# Recognition of nucleoid-associated protein A2V71_04020 by a designed minibinder

The target is nucleoid-associated protein A2V71_04020, from a candidate bacterial phylum.

Target sequence: MFDKAKQLYGLQKKARAIQKELKETEVEAKAANGLVSVVFNGEQHIQEVLIDESLLKPENKRDLEKALQQCVAEAISRVQAIASEKMKAIAGDLNIPGM

Starting binder sequence: DFSDYAYELLKKLFGKDAAEEFDKDLKKAIKSYKNGEIDVLQSLFKPLELANEAMSKEEKEEFRKRGKEYIKEELGDKPFYAEYLIFAINYLIN

The predicted pose of the binder on its target:
């Protein structure tokens, strides 16, 4: 007979290992034709913000603000998807008894 | 805190002591996740496995909805742990 609660508890070691992997995973998102980029890690901690010097003028304020908003939104979305996919992958082991 | 719906449902199904033990274990698990440790007691999930056999279809749907909302609220900045617990609820309450 299949004990689902015990199987979930048994995944704890795998989940801990993947959480450590996520800390070391990085996602880069770019906007403004590559002139703006941000890097987040798999735990959604921002690692880097790069802005090309050509955008550091008053006339580019609105474009820079939009580019940053786009970069951050995309990076967070991709990181959340990666984290979800990794958790779903180890949860998939629960569909095959003995594995 | 613990969702009023989930607490009252488990209390109705298994009594006050079981509902209180579940609430304590849930809070302990969430605290562990916030500290960067994945430490989930089997006693957290076992009552849910049993509750699945006792709940109506409508109770299962409401429990999954409220459980998901609670986990997202408590672990919003820890999406990996939140997904683990959300998966667990959906896996056990089906």

All structures and binding effects described here, however plausible, were computed, not measured.

## 1. Gln42 to Glu, Phe45 to Tyr, Glu83 to Ala

In the starting binder, Gln42 and Phe45 lay on helix 3, Gln42 against the target's Tyr9 and Phe45 against its Ala5 and Leu8. Glu83, on helix 5, packed against target Ser84 and Met87. With all three mutations, predicted binding to the target was diminished, and the starting design remained the parent sequence. The model gave no dependable placement for the variant, so its new contacts cannot be read, nor can the loss be assigned to any one mutation.

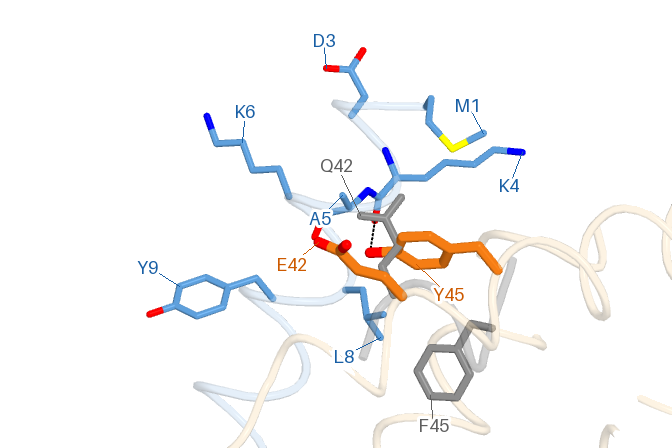
Gln42 to Glu and Phe45 to Tyr near target Ala5, Leu8 and Tyr9, with old side chains gray, new ones orange and target residues blue. Throughout, dashed lines are the polar contacts of just the one model drawn; the discussion ignores those that don't recur across predictions.

## 2. Tyr84 to Arg

Tyr84, on binder helix 5, made a side-chain hydrogen bond to the backbone of target Leu8 and packed on target Met87. The Arg84 variant was predicted to lose affinity for the target, and the parent sequence stood. Its pose was too uncertain to show what Arg84 touched. A likely reason is that arginine brings a charge, and no aromatic ring, to a place beside nonpolar Met87.

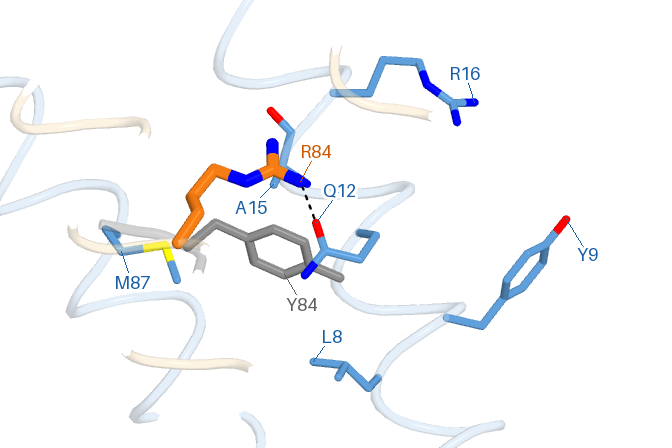
Tyr84 to Arg, with target residues Leu8 and Met87 among those drawn.

## 3. Ser32 to Asn, Val40 to Thr

Ser32, on binder helix 2, had no lasting contact with the target. Val40, in the loop before helix 3, made a backbone hydrogen bond to target Gln12. Following both mutations, the complex showed much improved predicted binding, and the double mutant became the parent sequence. Neither new side chain settled against the target, and the bond from position 40 was absent. Elsewhere, binder Lys78 gained a salt bridge with target Glu43 and packed on Gln19, to which binder Tyr81 now made a backbone hydrogen bond. These gains may have contributed, but the contacts do not show which mutation mattered.

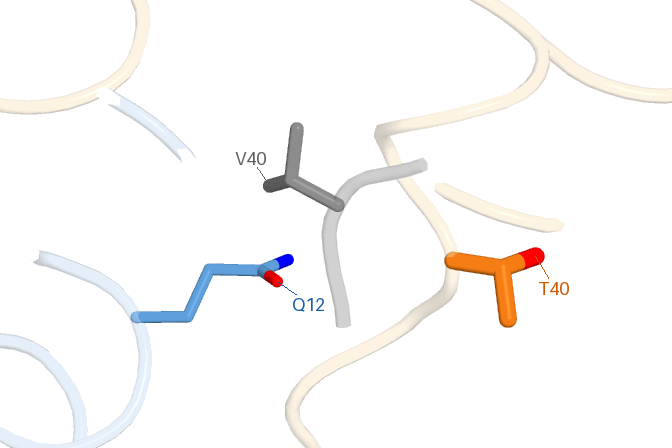
Val40 to Thr beside target Gln12.

## 4. Glu49 to Ile, Tyr81 to His, Asn90 to Met

Glu49, on binder helix 3, sat near the like-charged Asp3 of the target but made a side-chain hydrogen bond to the backbone of Ala5. On helix 5, Tyr81 packed on target Arg16 and Gln19, with a backbone hydrogen bond to Gln19, while Asn90 made no stable contact. The triple mutant's predicted binding fell below that of the parent sequence, which was retained. Ile49 now packed on target Met1 and Met90 on Met99, but His81 only grazed Gln19, and Lys78 lost its salt bridge with Glu43. Isoleucine's side chain cannot hydrogen bond as glutamate's did, which may have contributed; the three effects cannot be separated.

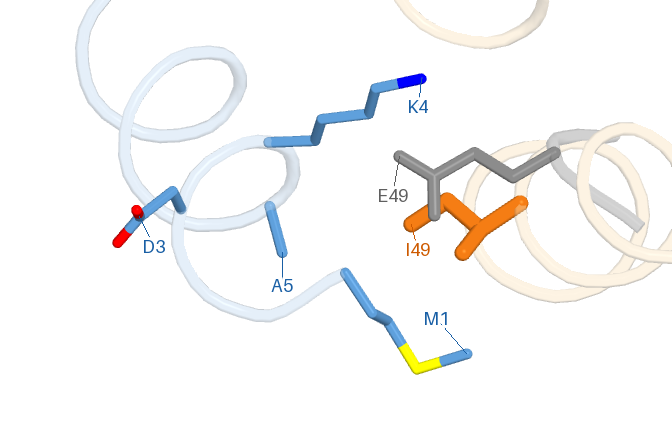
Glu49 to Ile near target Met1, Asp3, Lys4 and Ala5.

## 5. Tyr84 to Leu

In the parent sequence, Tyr84 kept its hydrogen bond to the backbone of target Leu8 and packed on target Leu11, Ala15 and Met87. With leucine there, predicted binding to the target was greatly diminished, and the parent sequence was unchanged. No trustworthy pose was obtained. Leucine is nonpolar, like much of this surface, but has no hydroxyl group, so loss of the hydrogen bond is a plausible cause.

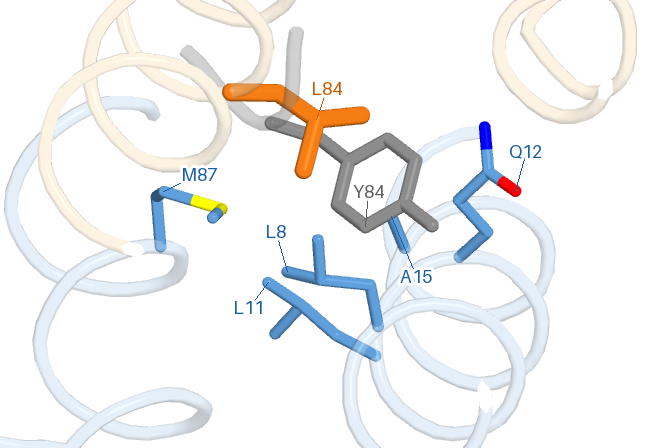
Tyr84 to Leu, with target Leu8, Leu11, Ala15 and Met87 among the residues drawn.

## 6. Phe87 to Gln

Phe87, on binder helix 5, packed on target Leu8, Met87, Ala91 and Ile96, all nonpolar. The Gln87 variant was predicted to lose a large part of its affinity for the target, so the parent sequence was kept. The variant's own pose was unreliable and showed no usable contacts. Glutamine probably suits these neighbors poorly because it is polar and lacks the aromatic ring.

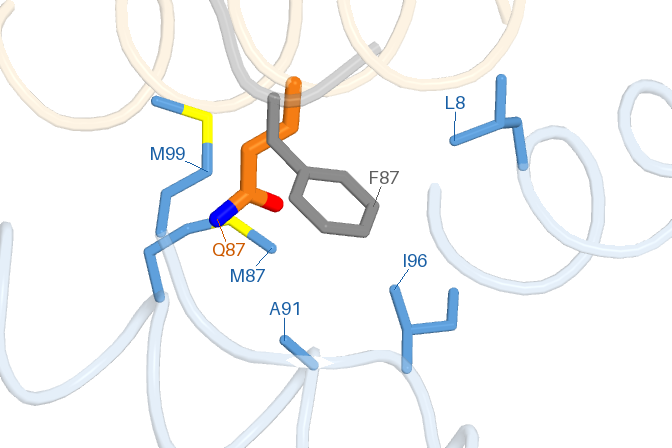
Phe87 to Gln, the variant laid onto the earlier design's pose, near target Leu8, Met87, Ala91 and Ile96.

## 7. Tyr33 to His, Leu41 to Met, Asn94 to Gly

These three binder residues lay at the margins of the interface. Tyr33, on helix 2, lightly touched target Gln12; Leu41, in the loop before helix 3, brushed Tyr9 and Gln12; and Asn94, at the chain's end, brushed Lys4. Following the three mutations, the complex showed severely impaired predicted binding, and the parent sequence was carried on. No reliable pose emerged, and such slight original contacts do not explain so large a loss.

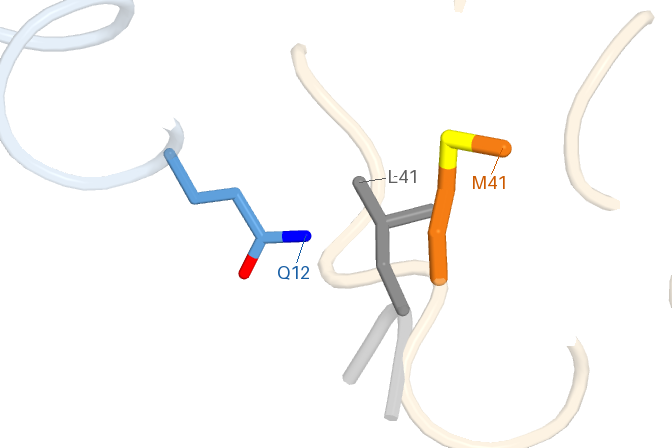
Leu41 to Met beside target Gln12.

## 8. Phe80 to Tyr

Phe80, on binder helix 5, packed on target Ala15, Ile18, Gln19, Ala83, Lys86, Met87 and Ile90, and its backbone hydrogen bonded to Gln19. The Tyr80 variant's predicted binding was far below that of the parent sequence, which stayed in place. The pose was not dependable enough to list new contacts. The mutation adds only a hydroxyl group, so a polar group in mostly nonpolar surroundings is the likely problem.

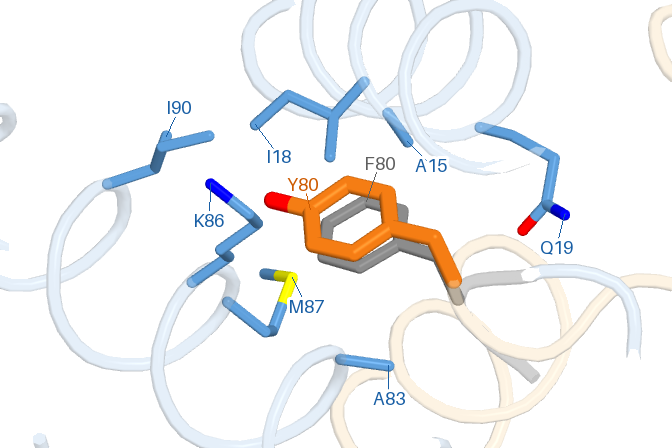
Phe80 to Tyr among target Ala15, Ile18, Gln19, Ala83, Lys86, Met87 and Ile90.

## 9. Phe45 to Tyr

Phe45, on binder helix 3, still packed on target Ala5 and Leu8, and was now mutated alone. The Tyr45 mutant showed diminished predicted binding to the target, and the parent sequence kept Phe45. Yet Tyr45 held both contacts and added target Tyr9. On helix 5, binder Tyr84 gained Gln12, while Phe87 gained Leu11 and lost Ala91. These contacts do not clearly account for the result.

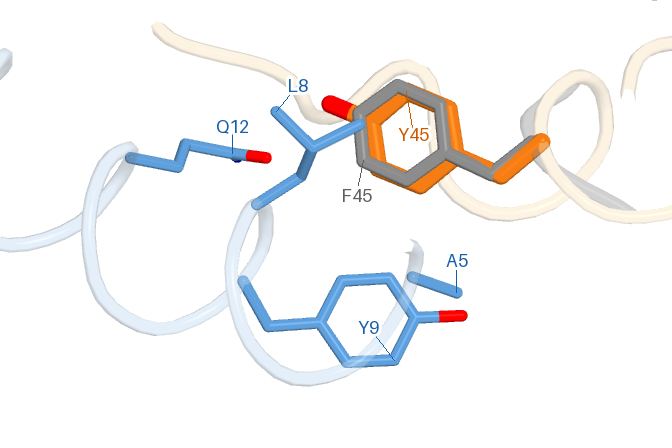
Phe45 to Tyr near target Ala5, Leu8, Tyr9 and Gln12.

## 10. Tyr81 to Ile

Tyr81, on binder helix 5, packed on target Arg16 and Gln19 and made a backbone hydrogen bond to Gln19. The Ile81 variant was predicted to gain affinity for the target, and it became the parent sequence. Ile81 packed on Gln19 alone. Binder Ile38 gained packing on Ala15 and a backbone hydrogen bond to Arg16, whereas Lys78 lost its contacts with Gln19 and Glu43. The smaller side chain may have allowed this rearrangement, though the contacts do not prove it.

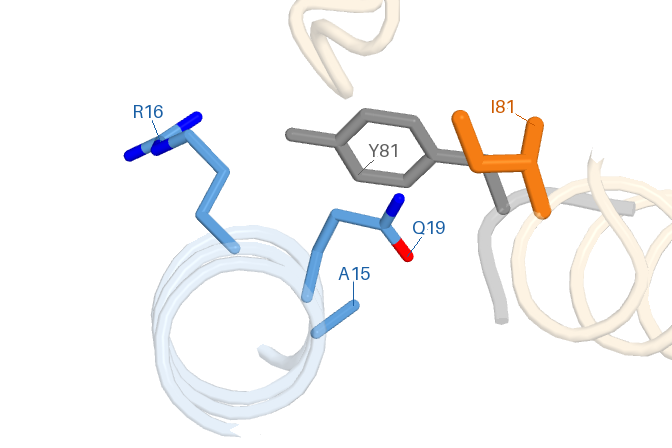
Tyr81 to Ile near target Ala15, Arg16 and Gln19.

## 11. Asp77 to Ile, Tyr91 to Gln

Asp77, in the loop before binder helix 5, lightly touched target Glu43 and Gln44. Tyr91, on that helix, packed on target Lys4, Leu8, Leu94 and Ile96, hydrogen bonded to Gln7, and made a backbone hydrogen bond to Lys4. Following both mutations, the complex showed severely impaired predicted binding, and the parent sequence was retained. Ile77 touched the same residues as lightly as before, but Gln91 kept only Leu8 and Ile96. Losing the aromatic ring probably cost packing, although the mutations were not tested apart.

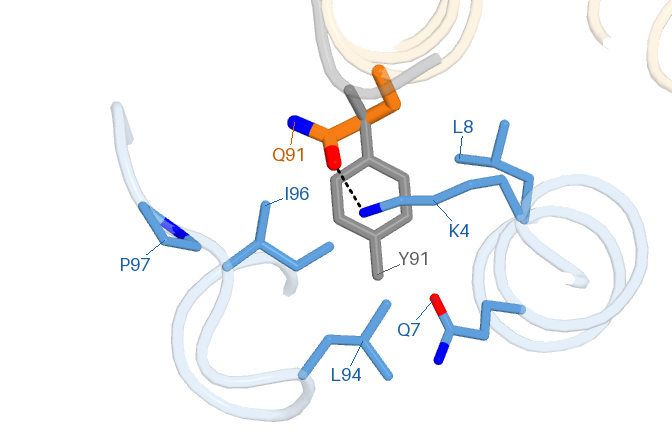
Tyr91 to Gln near target Lys4, Gln7, Leu8, Leu94 and Ile96.

## 12. Phe45 to Glu

Phe45 now packed on target Ala5, Leu8 and Tyr9. The Glu45 variant's predicted binding was weaker than that of the parent sequence, which went forward unchanged. Glu45 only skimmed Ala5 and Leu8. Nearby, binder Glu49 lost its hydrogen bonds to the backbone of target Asp3 and Lys4, and Lys46 lost Ala5. A charged side chain is probably a poor match for nonpolar Ala5 and Leu8.

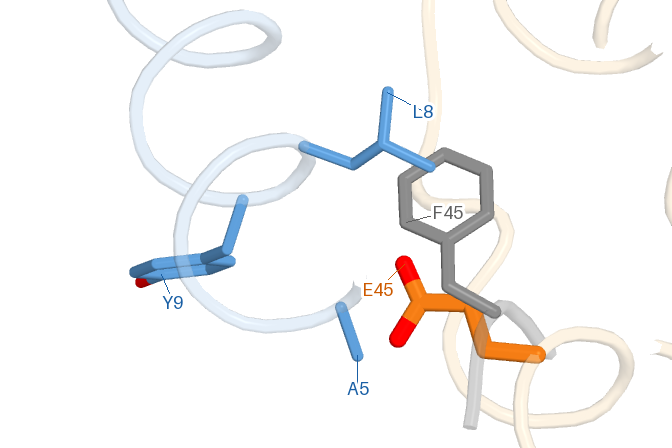
Phe45 to Glu near target Ala5, Leu8 and Tyr9.

## 13. Glu49 to Lys

Glu49 packed on target Phe2, Lys4 and Ala5, and its side chain hydrogen bonded to the backbone of Asp3, Lys4 and Ala5. With lysine in its place, predicted binding to the target was diminished, and the parent sequence kept Glu49. Lys49 merely grazed Phe2, and all three hydrogen bonds were gone. The reversed charge, close to the target's own Lys4, offers a likely explanation.

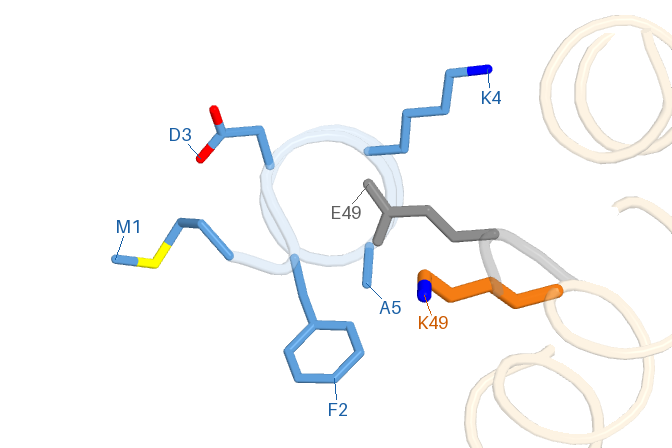
Glu49 to Lys near target Phe2, Asp3, Lys4 and Ala5.

## 14. Phe45 to Gln, Phe87 to Trp

Phe45 packed on target Ala5, Leu8 and Tyr9; Phe87 packed on Leu8, Met87, Ala91, Leu94, Ile96 and Met99. The double mutant was predicted to lose much of its affinity for the target, and the parent sequence remained. Gln45 kept Ala5 and Leu8 but not Tyr9. Trp87 gained Gly98 but lost Leu8 and Leu94. Tryptophan's greater size may have disturbed the packing, but the two mutations cannot be judged separately.

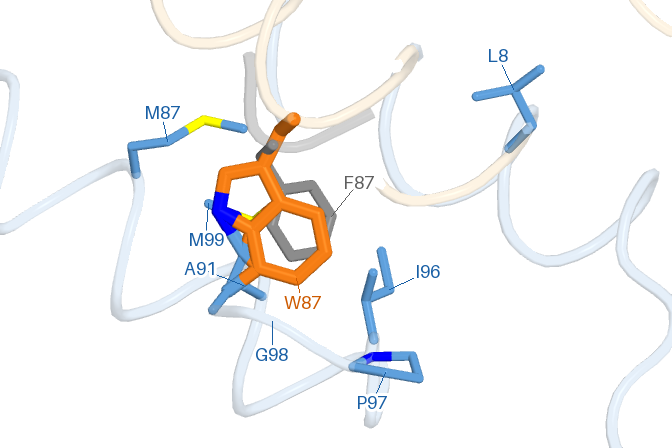
Phe87 to Trp near target Leu8, Met87, Ala91, Ile96, Gly98 and Met99.

## 15. Leu41 to Ser, Gln42 to Leu, Lys46 to Glu

Leu41, in the loop, brushed target Tyr9. On binder helix 3, Gln42 packed on Tyr9 and Lys46 on Ala5. Following the three mutations, the complex showed improved predicted binding, and the variant became the parent sequence. Ser41 made no stable contact and Leu42 only a light one with Tyr9, but Glu46 packed on Phe2, Ala5 and Tyr9 and hydrogen bonded to Tyr9. Glu46 thus made the most visible new contacts, though the improvement cannot be credited to it alone.

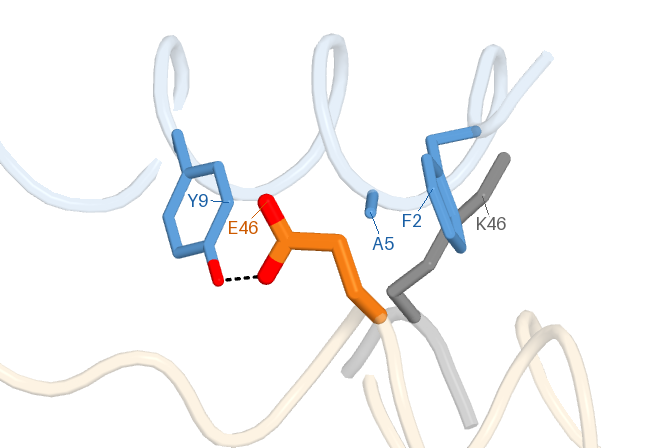
Lys46 to Glu near target Phe2, Ala5 and Tyr9.

## 16. Gly36 to Lys, Ile38 to Leu, Glu46 to Asp

In the binder loop, Gly36 lightly touched target Gln19, Lys23 and Glu43, while Ile38 packed on Gln12, Ala15 and Arg16. Glu46 packed on Phe2, Ala5 and Tyr9 and hydrogen bonded to Tyr9. The triple mutant's predicted binding was inferior to that of the parent sequence, which was kept. Lys36 hydrogen bonded to target His45, and Leu38 held Ala15 and Arg16, but Asp46 retained only Phe2. Aspartate's shorter side chain may explain that last change; the overall loss remains shared among three mutations.

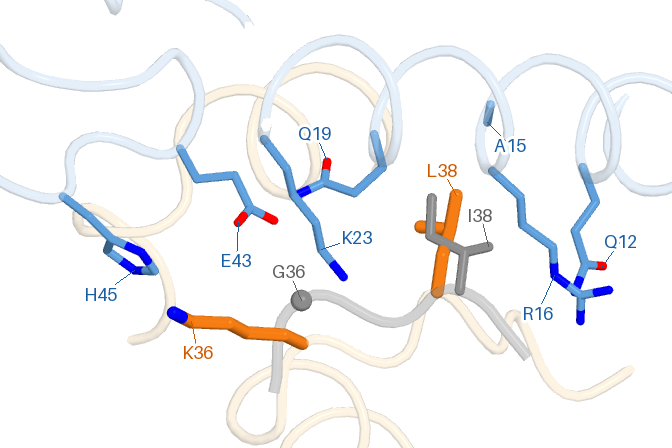
Gly36 to Lys and Ile38 to Leu near target Ala15, Arg16, Gln19 and His45.

## 17. Phe80 to Leu, Glu83 to Asp, Leu92 to Arg

All three residues lay on binder helix 5. Phe80 packed on target Ala15, Ile18, Gln19, Leu22, Ala83, Lys86 and Met87; Glu83 on Ser84 and Met87; and Leu92 on Lys4 and Leu8. Together, the mutations greatly diminished predicted binding to the target, leaving the parent sequence as it was. No reliable pose was available. Arg92 would place a positive charge near target Lys4, one possible cause among the three.

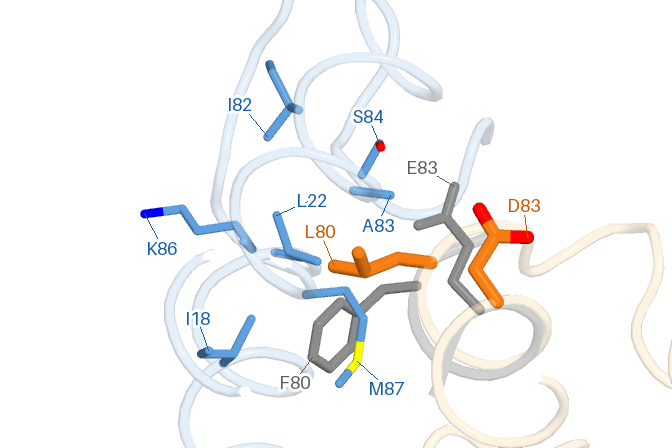
Phe80 to Leu and Glu83 to Asp, the variant laid onto the earlier design's pose, near target Ile18, Leu22, Ser84 and Met87.

## 18. Phe45 to Tyr

The mutation from round 9 was repeated in a parent sequence that now carried Ile81, Ser41, Leu42 and Glu46. Phe45 packed on target Ala5, Leu8 and Tyr9 and made a backbone hydrogen bond to Tyr9. The Tyr45 variant was predicted to gain affinity for the target, and it replaced the parent sequence. Tyr45 kept all three packing contacts but not the backbone bond. Binder Gly36 and Ile38 gained backbone hydrogen bonds to Gln19 and Arg16, respectively. The reversal since round 9 suggests that the value of Tyr45 depends on its surroundings.

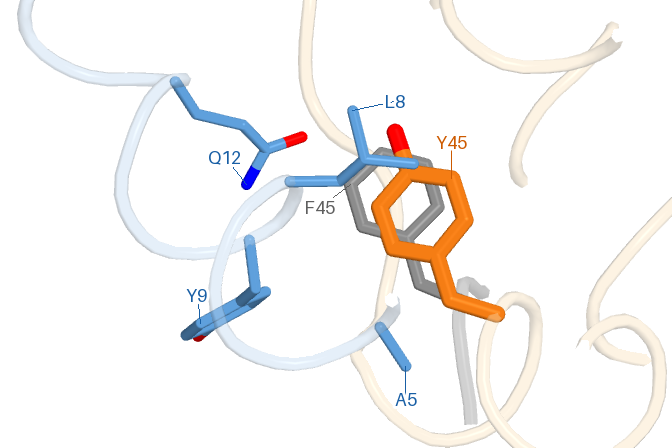
Phe45 to Tyr near target Ala5, Leu8, Tyr9 and Gln12.

## The selected design

The variant from round 18 was the best overall, with far stronger predicted binding than the starting design. It carried Asn32, Thr40, Ser41, Leu42, Tyr45, Glu46 and Ile81.

Final binder sequence: DFSDYAYELLKKLFGKDAAEEFDKDLKKAIKNYKNGEIDTSLSLYEPLELANEAMSKEEKEEFRKRGKEYIKEELGDKPFIAEYLIFAINYLIN

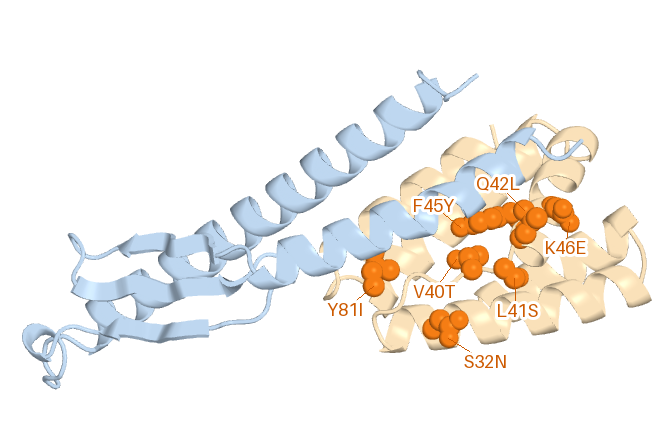
The whole final complex, target pale blue and binder pale orange, with side chains that differ from the start as orange spheres.

## What this target wants from a binder

The predictions favored an aromatic face on binder helix 5, set against the target's nonpolar residues. Phe80 should stay free of a hydroxyl group, since tyrosine alone was very costly. Position 84 called for tyrosine, which can both pack and hydrogen bond to the backbone of target Leu8; neither arginine nor leucine replaced it. Phe87 should not become polar, and tryptophan offered no evident advantage, though it was tried only alongside another mutation. Tyr91 also appeared valuable, with the same reservation. At position 81, isoleucine was preferred to tyrosine.

On helix 3, position 45 favored an aromatic residue. Glutamate there was unfavorable, and glutamine was tested only in a losing pair. The choice between phenylalanine and tyrosine depended on the rest of the sequence. Glu49 was best left acidic, where it could hydrogen bond to the backbone around target Asp3 to Ala5; lysine did worse. Glu46 looked promising near target Phe2 and Tyr9, but its benefit was never isolated.

The predictions therefore advise against placing charged or polar side chains on the nonpolar patches around target Leu8 and Met87, and against giving up Glu49. They also suggest caution at the edges: mutations at lightly touching residues were, as a group, very costly in round 7, for reasons the contacts did not reveal.